Researcher: The target is a DUF4440 domain-containing protein from Dyadobacter, possibly just one domain of it.

Target sequence: MKQLMTIFLLAIATTAFAQNNPPQPIDGTDCSNLFFKALLEEDANAISGLISNDFTVTNFNGSTIDARALQQAVTQGYIIVDSGMLTGTRTRTYGDVAIVQGIWNVSARIQNNGFNGDVAYTSVCMRSGGNWRVVTVQLTPAQ

Starting minibinder: SRARSFKGLDPAGRALLAFLLDIFLTLSGGNDAAFEAAEKFVEENVDEDHREEFRRLIEEYKSQ

Predicted structure:
């Protein structure tokens, strides 16, 4: 009786909190930072809200994947980021476009094959309709 | 987490696999152990119809 009502009320409260809107990026820098945070947290829903429909990420050798492939990699667990720290972040803003650059010190796994390193990143973020989205990311090995 | 395979290697899936191999081989320093791990990954997780394509990709990395 009392325990059943308590369990029911807690279930309602937890579902209500789960429906709260995620924080929106406050600027281009925040948009890029939240994108890498969402990768670390394996938060596919956050990633979906942070990237544009035509998002791309281009790797060290010029290979490129789109929004669908990135979201698939995260939801299927093809890549798991174990740690990732952003350092040296600098932003140049040109109206509704922000270019965010820095070093991503990452430790990750691809299907249980681990790697770590410093990755130089360039994120291009764009504000459209009042919302910042990552349009593209370029990754390069850092020295 | 359970082992996952690359299902339906349509163009996006092939691009994703090439992308992941590039990250792994580059950040691991491209040594014999990394190449062996990449070859095992392809053998274990890529369907037979696409394995040769990715074995050639790994061999190209070795040639650099």
């Amino acid at each position: 009786m009392k325990q059943l009502m308590t369990i029911f009320l807690l279930a309602i409260a937890t579902t209500a909190f789960a429906q709260n809107n995620p924080p929106q990026p406050i600027d281009g820098t925040d948009c890029s930072n939240l994108f890498f945070k969402a990768l670390l947290e394996e938060d596919a829903n956050a990633i979906s809200g942070l990237i544009s429909n035509d998002f791309t990420v281009t790797n060290f050798n010029g290979s490129t994947i789109d929004a669908r492939a990135l979201q698939q990699a995260v939801t299927q667990g093809y890549i798991i980021v174990d740690s990732g720290m952003l350092t040296g972040t600098r932003t140049r803003t040109y109206g509704d476009v922000a270019i965010v650059q820095g070093i991503w010190n990452v430790s990750a796994r691809i299907q249980n094959n681990g790697f770590n390193g410093d990755v130089a990143y360039t994120s291009v973020c764009m504000r459209s309709g009042g919302n910042w989205r990552v349009v593209t990311v370029q990754l390069t090995p850092a020295q | 987490s359970r082992a996952r395979s690359f299902k339906g290697l349509d163009p996006a899936g092939r691009a994703l696999l090439a992308f992941l191999l590039d990250i792994f081989l580059t950040l691991s320093g491209g040594n014999d152990a990394a190449f062996e791990a990449a070859e095992k990954f392809v053998e274990e997780n890529v369907d037979e119809d696409h394995r040769e394509e990715f074995r050639r990709l790994i061999e190209e990395y070795k040639s650099q």

Modeller: Every structure and binding outcome here is a computed prediction, not a measurement.

Researcher: What happens with the binder mutations L20->I and F41->N?

Modeller: The design is predicted to bind worse. Originally, L20 in the first helix rests against target I79 and I110, and F41 in the second meets target Q111. The mutant cannot be placed reliably, so its contacts are unknown.

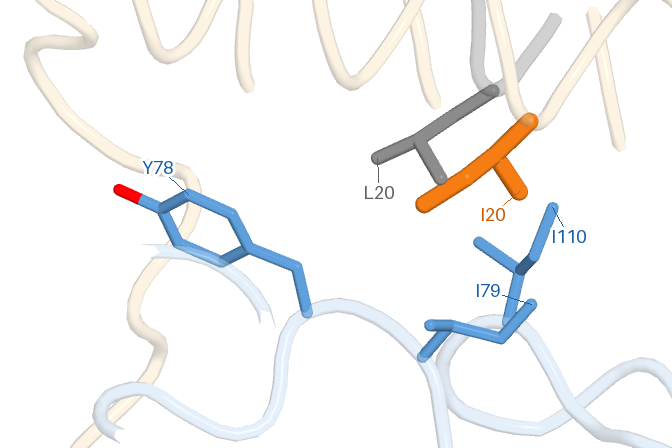
L20->I near target Y78, I79 and I110, with the old side chain gray, the new one orange and target residues blue. Dashes in these pictures mark polar contacts in a single prediction; only those that persist from model to model count as bonds in the text.

Researcher: And L20->Q with A37->Y?

Modeller: The modelled interface deteriorates, and the pose is uncertain. Glutamine may be too polar for the target's two isoleucines, while tyrosine adds bulk where A37, in the second helix, only grazes target N113. Either could be responsible.

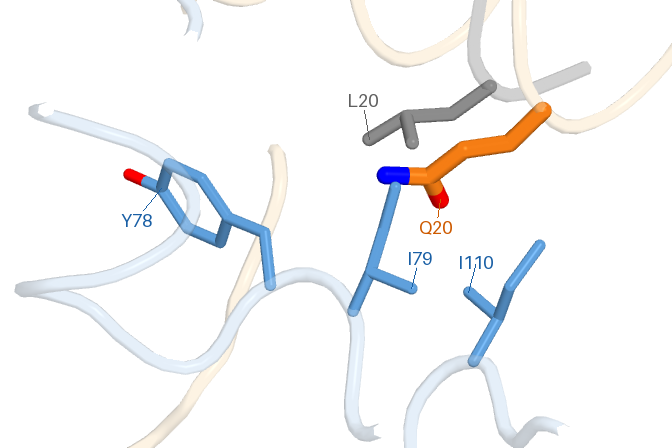
L20->Q beside target Y78, I79 and I110.

Researcher: What about S5->T and F6->L, in the binder's opening loop?

Modeller: Predicted binding is about the same, so the starting design remains the running best. Threonine loses serine's faint touch on target Y78, but leucine still leans on that ring, suggesting position 6 need not be aromatic.

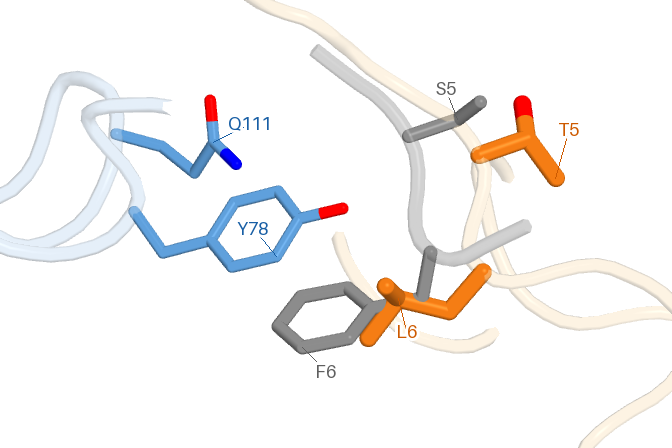
S5->T and F6->L near target Y78 and Q111.

Researcher: How does L20->Y with F24->Q fare?

Modeller: It is predicted to bind worse, with no dependable pose. F24, in the first helix, normally lies against target N113 and F115. Losing that ring could hurt, as could fitting a bulky tyrosine into L20's place.

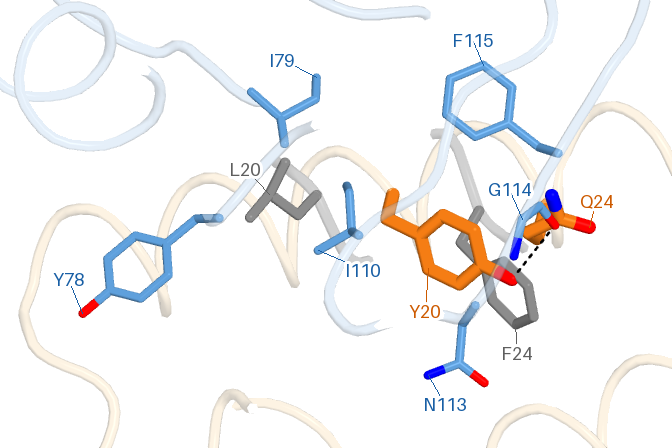
L20->Y and F24->Q with target I79, I110, N113 and F115.

Researcher: Suppose the first helix takes L16->F and L27->Y.

Modeller: The modelled interface deteriorates. L16 sits against target A73 and Y78, and L27 against target F60, F115 and V119. Larger rings might crowd these hydrophobic sites, though the mutant's placement is too uncertain to tell.

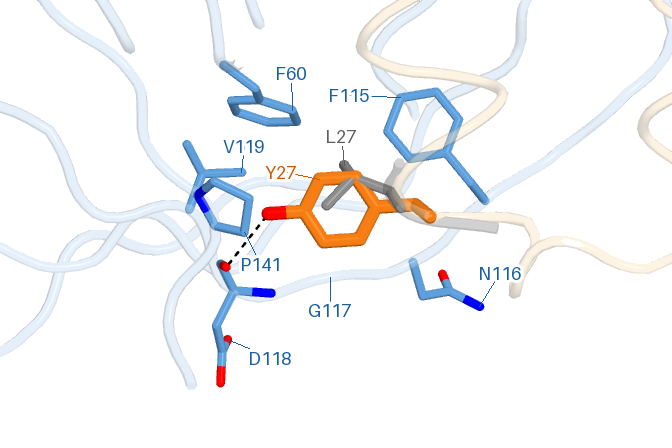
L27->Y near target F60, F115 and V119.

Researcher: What do D22->M and F24->Y do in that helix?

Modeller: Predicted binding hardly changes, and neither is kept. Methionine stays against target N59 and N61 but gives up aspartate's hydrogen bonds to N59 and the backbone of F60 and N61, so those appear dispensable here. Tyrosine preserves the ring's contacts with target N113 and F115.

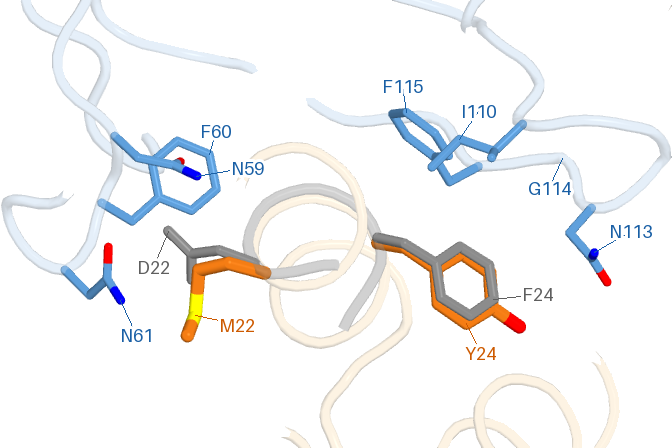
D22->M and F24->Y with target N59, F60, N61, N113 and F115.

Researcher: And the trial of L20->F with Y61->F?

Modeller: This pair is predicted to bind worse. Binder Y61, in the third helix, hydrogen-bonds to target N61, and phenylalanine lacks its hydroxyl. Position 20 also grows bulkier. Without a trustworthy pose, the cause stays open.

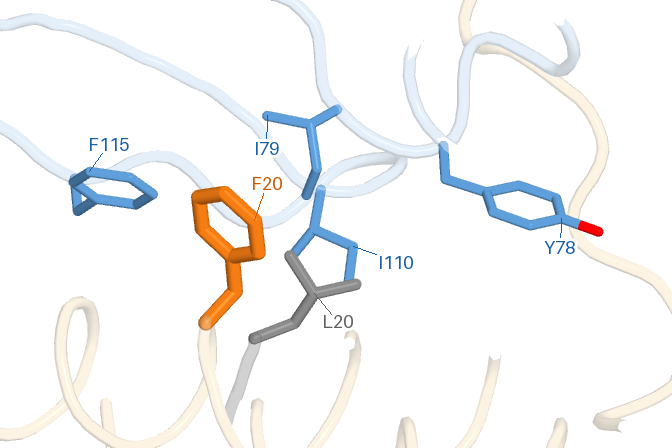
L20->F among target Y78, I79, I110 and F115.

Researcher: What comes of F6->M and F24->N?

Modeller: The modelled interface deteriorates, leaving the binder's position unclear. Methionine replaces the ring against target Y78, and small, polar asparagine replaces the one against target F115. Since position 6 tolerates leucine, the second loss is the likelier culprit, though unproven.

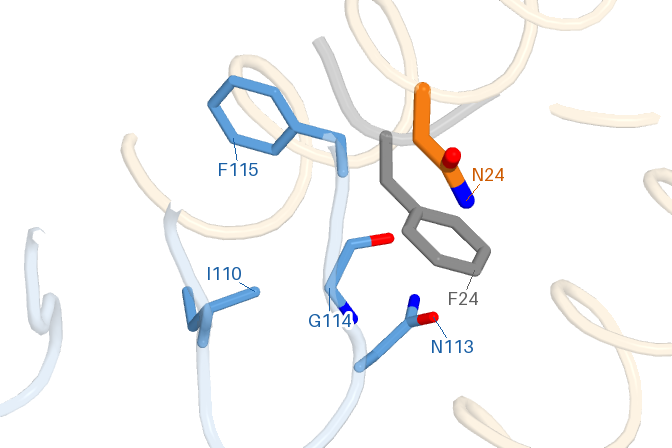
F24->N near target I110, N113 and F115.

Researcher: How about F41->L and N45->D in the second helix?

Modeller: The design is predicted to bind far better and becomes the running best. Leucine keeps the contact with target Q111, whose amide can donate a hydrogen bond to a carboxylate. D45 does bond to Q111, whereas N45 has no lasting target contact. Binder F6 also reaches Q111, and L27 reaches target N116. The mutations share the credit.

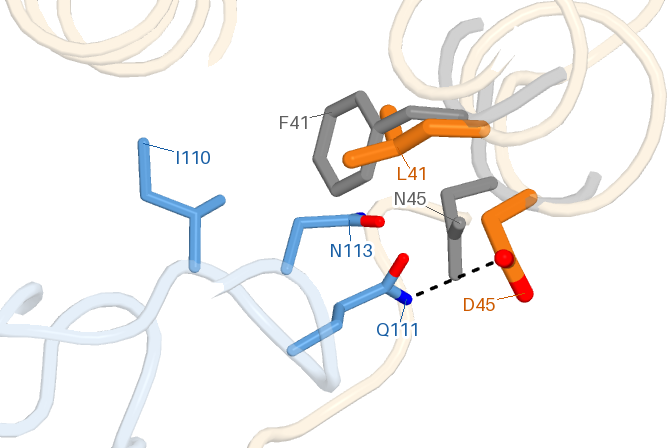
F41->L and N45->D with target I110, Q111 and N113.

Researcher: On that background, what do L16->A and I23->M do?

Modeller: The modelled interface improves, and both carry forward. At position 16, alanine keeps target Y78 and trades A73 for I79. At position 23, flexible methionine keeps target F115 and trades N59 for the hydrophobic F60. Binder A12 and L17 gain contacts, while L20 loses target Y78 and I79. The helix may be settling differently, but neither mutation is isolated.

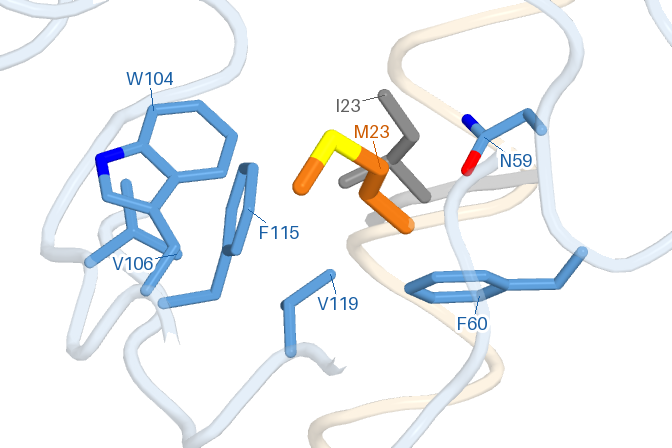
I23->M near target N59, F60 and F115.

Researcher: What about L20->F together with L27->A?

Modeller: Predicted binding is worse. F20 extends from target I110 to R109, N113, G114 and F115, but binder L21 and F24 lose I110. Alanine at 27 keeps target F60 and F115 while losing N116, G117 and V119, possibly leaving that hydrophobic patch underfilled.

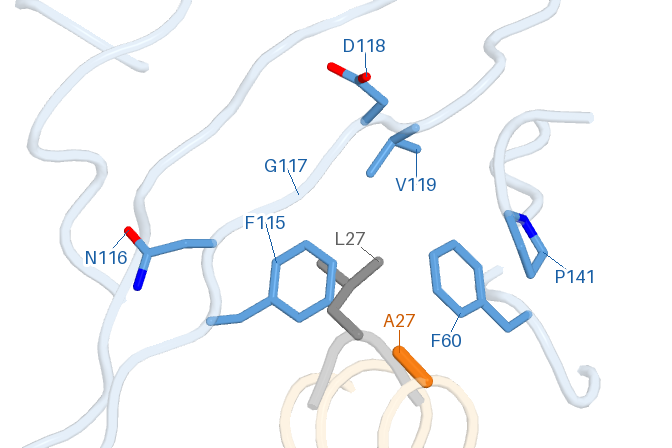
L27->A with target F60, F115, N116, G117 and V119.

Researcher: And F6->I with F24->H?

Modeller: The modelled interface deteriorates sharply. Isoleucine retains target Y78 but loses I110 and Q111. The more polar histidine retains target F115 but loses I110 and N113. Both withdraw from I110, suggesting that covering it matters. A salt bridge from binder D10 to target R68 appears without rescuing the design.

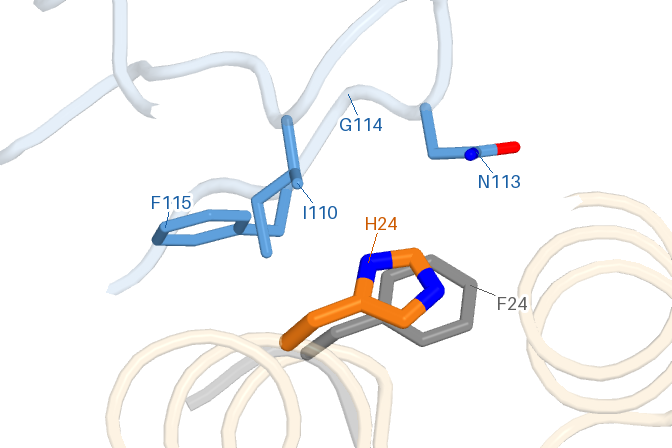
F24->H beside target I110, N113 and F115.

Researcher: What follows from F24->Q and L41->K?

Modeller: The design is predicted to bind far worse, with no reliable placement. In the running best, both residues touch target I110. A polar amide and a charged lysine would plausibly make poor partners for that hydrophobic side chain.

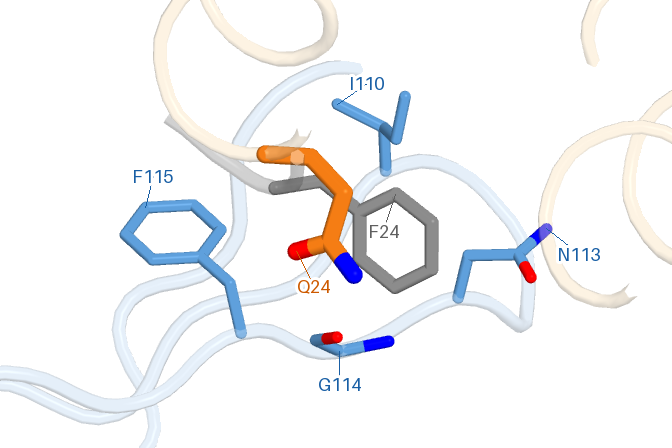
F24->Q near target I110, N113 and F115.

Researcher: How do S5->G and A16->Y turn out?

Modeller: The modelled interface deteriorates. Glycine, like serine, only brushes target Y78 and Q111. Tyrosine keeps Y78 and reaches target I65 and A73 but loses I79, while binder A12 and L17 lose their contacts with target Q72 and I110. The ring may prop the helix away, consistent with the earlier trial containing L16->F.

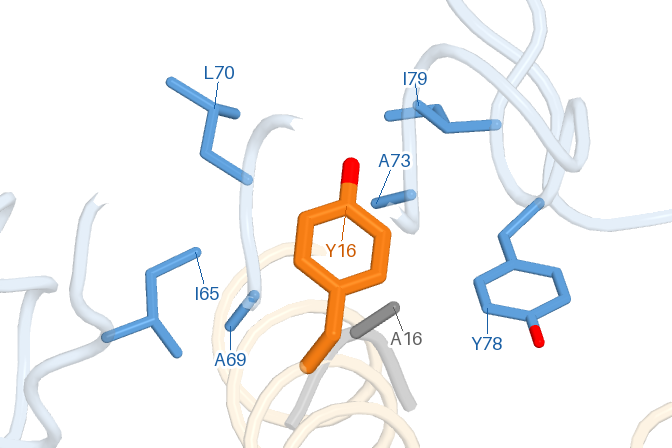
A16->Y among target I65, A73, Y78 and I79.

Researcher: What about D10->E and L21->V?

Modeller: Predicted binding is essentially unchanged, so the running best stays. In the loop, D10 only skims target Q76 and Y78, whereas the longer glutamate forms a salt bridge with target R68. In the first helix, the shorter valine nearly loses target I110. The effects may cancel, or both may be minor.

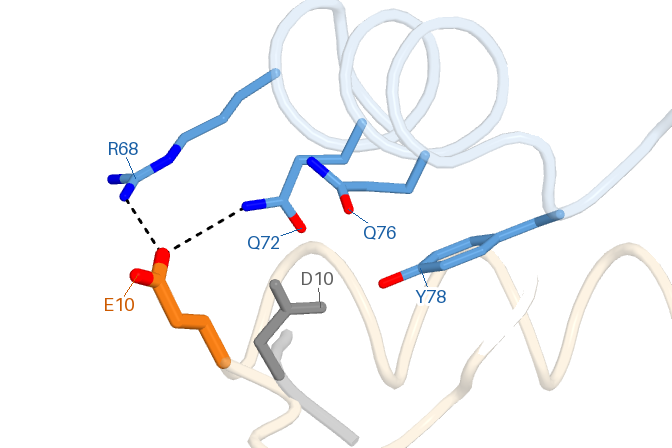
D10->E with target R68, Q72, Q76 and Y78.

Researcher: And A3->Q with S5->K, in the opening loop?

Modeller: The design is predicted to bind better, and both are kept. Their own contacts do not explain it: Q3 meets target Q111 more lightly than alanine does, and K5 merely brushes it. Elsewhere, binder L9 gains target Y78, D10 pairs with target R68, and A12 moves from target Q72 to R68. Similar shifts bring no gain in the previous trial, so the cause is uncertain.

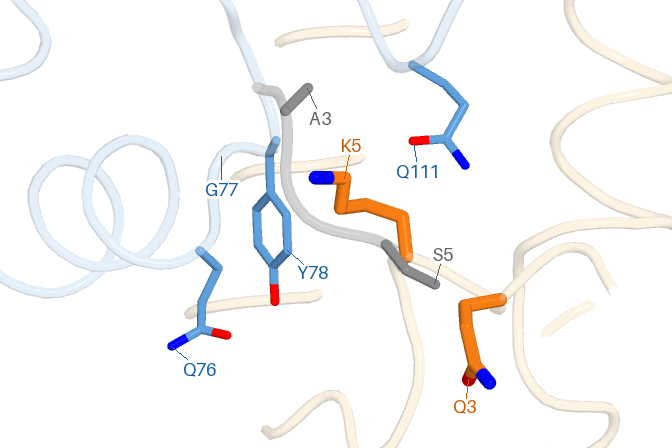
A3->Q and S5->K near target Q76, G77, Y78 and Q111, with the old binder laid onto the new pose.

Researcher: Which design is best overall?

Modeller: The one carrying A3->Q, S5->K, L16->A, I23->M, F41->L and N45->D. It has a confidently modelled interface and is predicted to bind far better than the start.

Final sequence: SRQRKFKGLDPAGRAALAFLLDMFLTLSGGNDAAFEAAEKLVEEDVDEDHREEFRRLIEEYKSQ

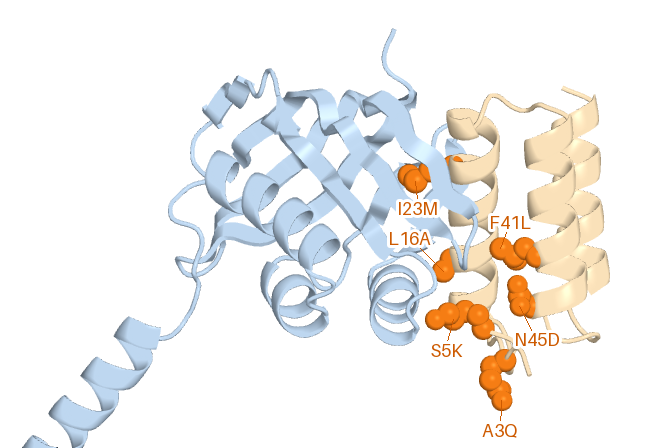
The whole final complex, with the target pale blue, the binder pale orange and side chains that differ from the start as orange spheres.

Researcher: What does this target want from a binder?

Modeller: The predictions favor a largely hydrophobic helix face, though paired mutations make each preference an inference. Binder M23 and L27 cover target F60 and F115, and L20 sits against target Y78, I79 and I110. F19, never varied, lies along the target strand from V57 to N59. Position 24 suits phenylalanine or tyrosine against target F115, and position 16 suits a small residue beside target Y78.

Hydrophobic residues at binder positions 6 and 41 help cover target I110. Leucine at 41 with aspartate at 45 gives the largest predicted gain, although D45's hydrogen bond to target Q111 is not evident in the final model. Salt bridges to target R68 and D22's hydrogen bonds look less decisive.

The predictions argue against large rings at 16, glutamine, asparagine or histidine at 24, asparagine or lysine at 41, and replacing the leucines at 20 and 27.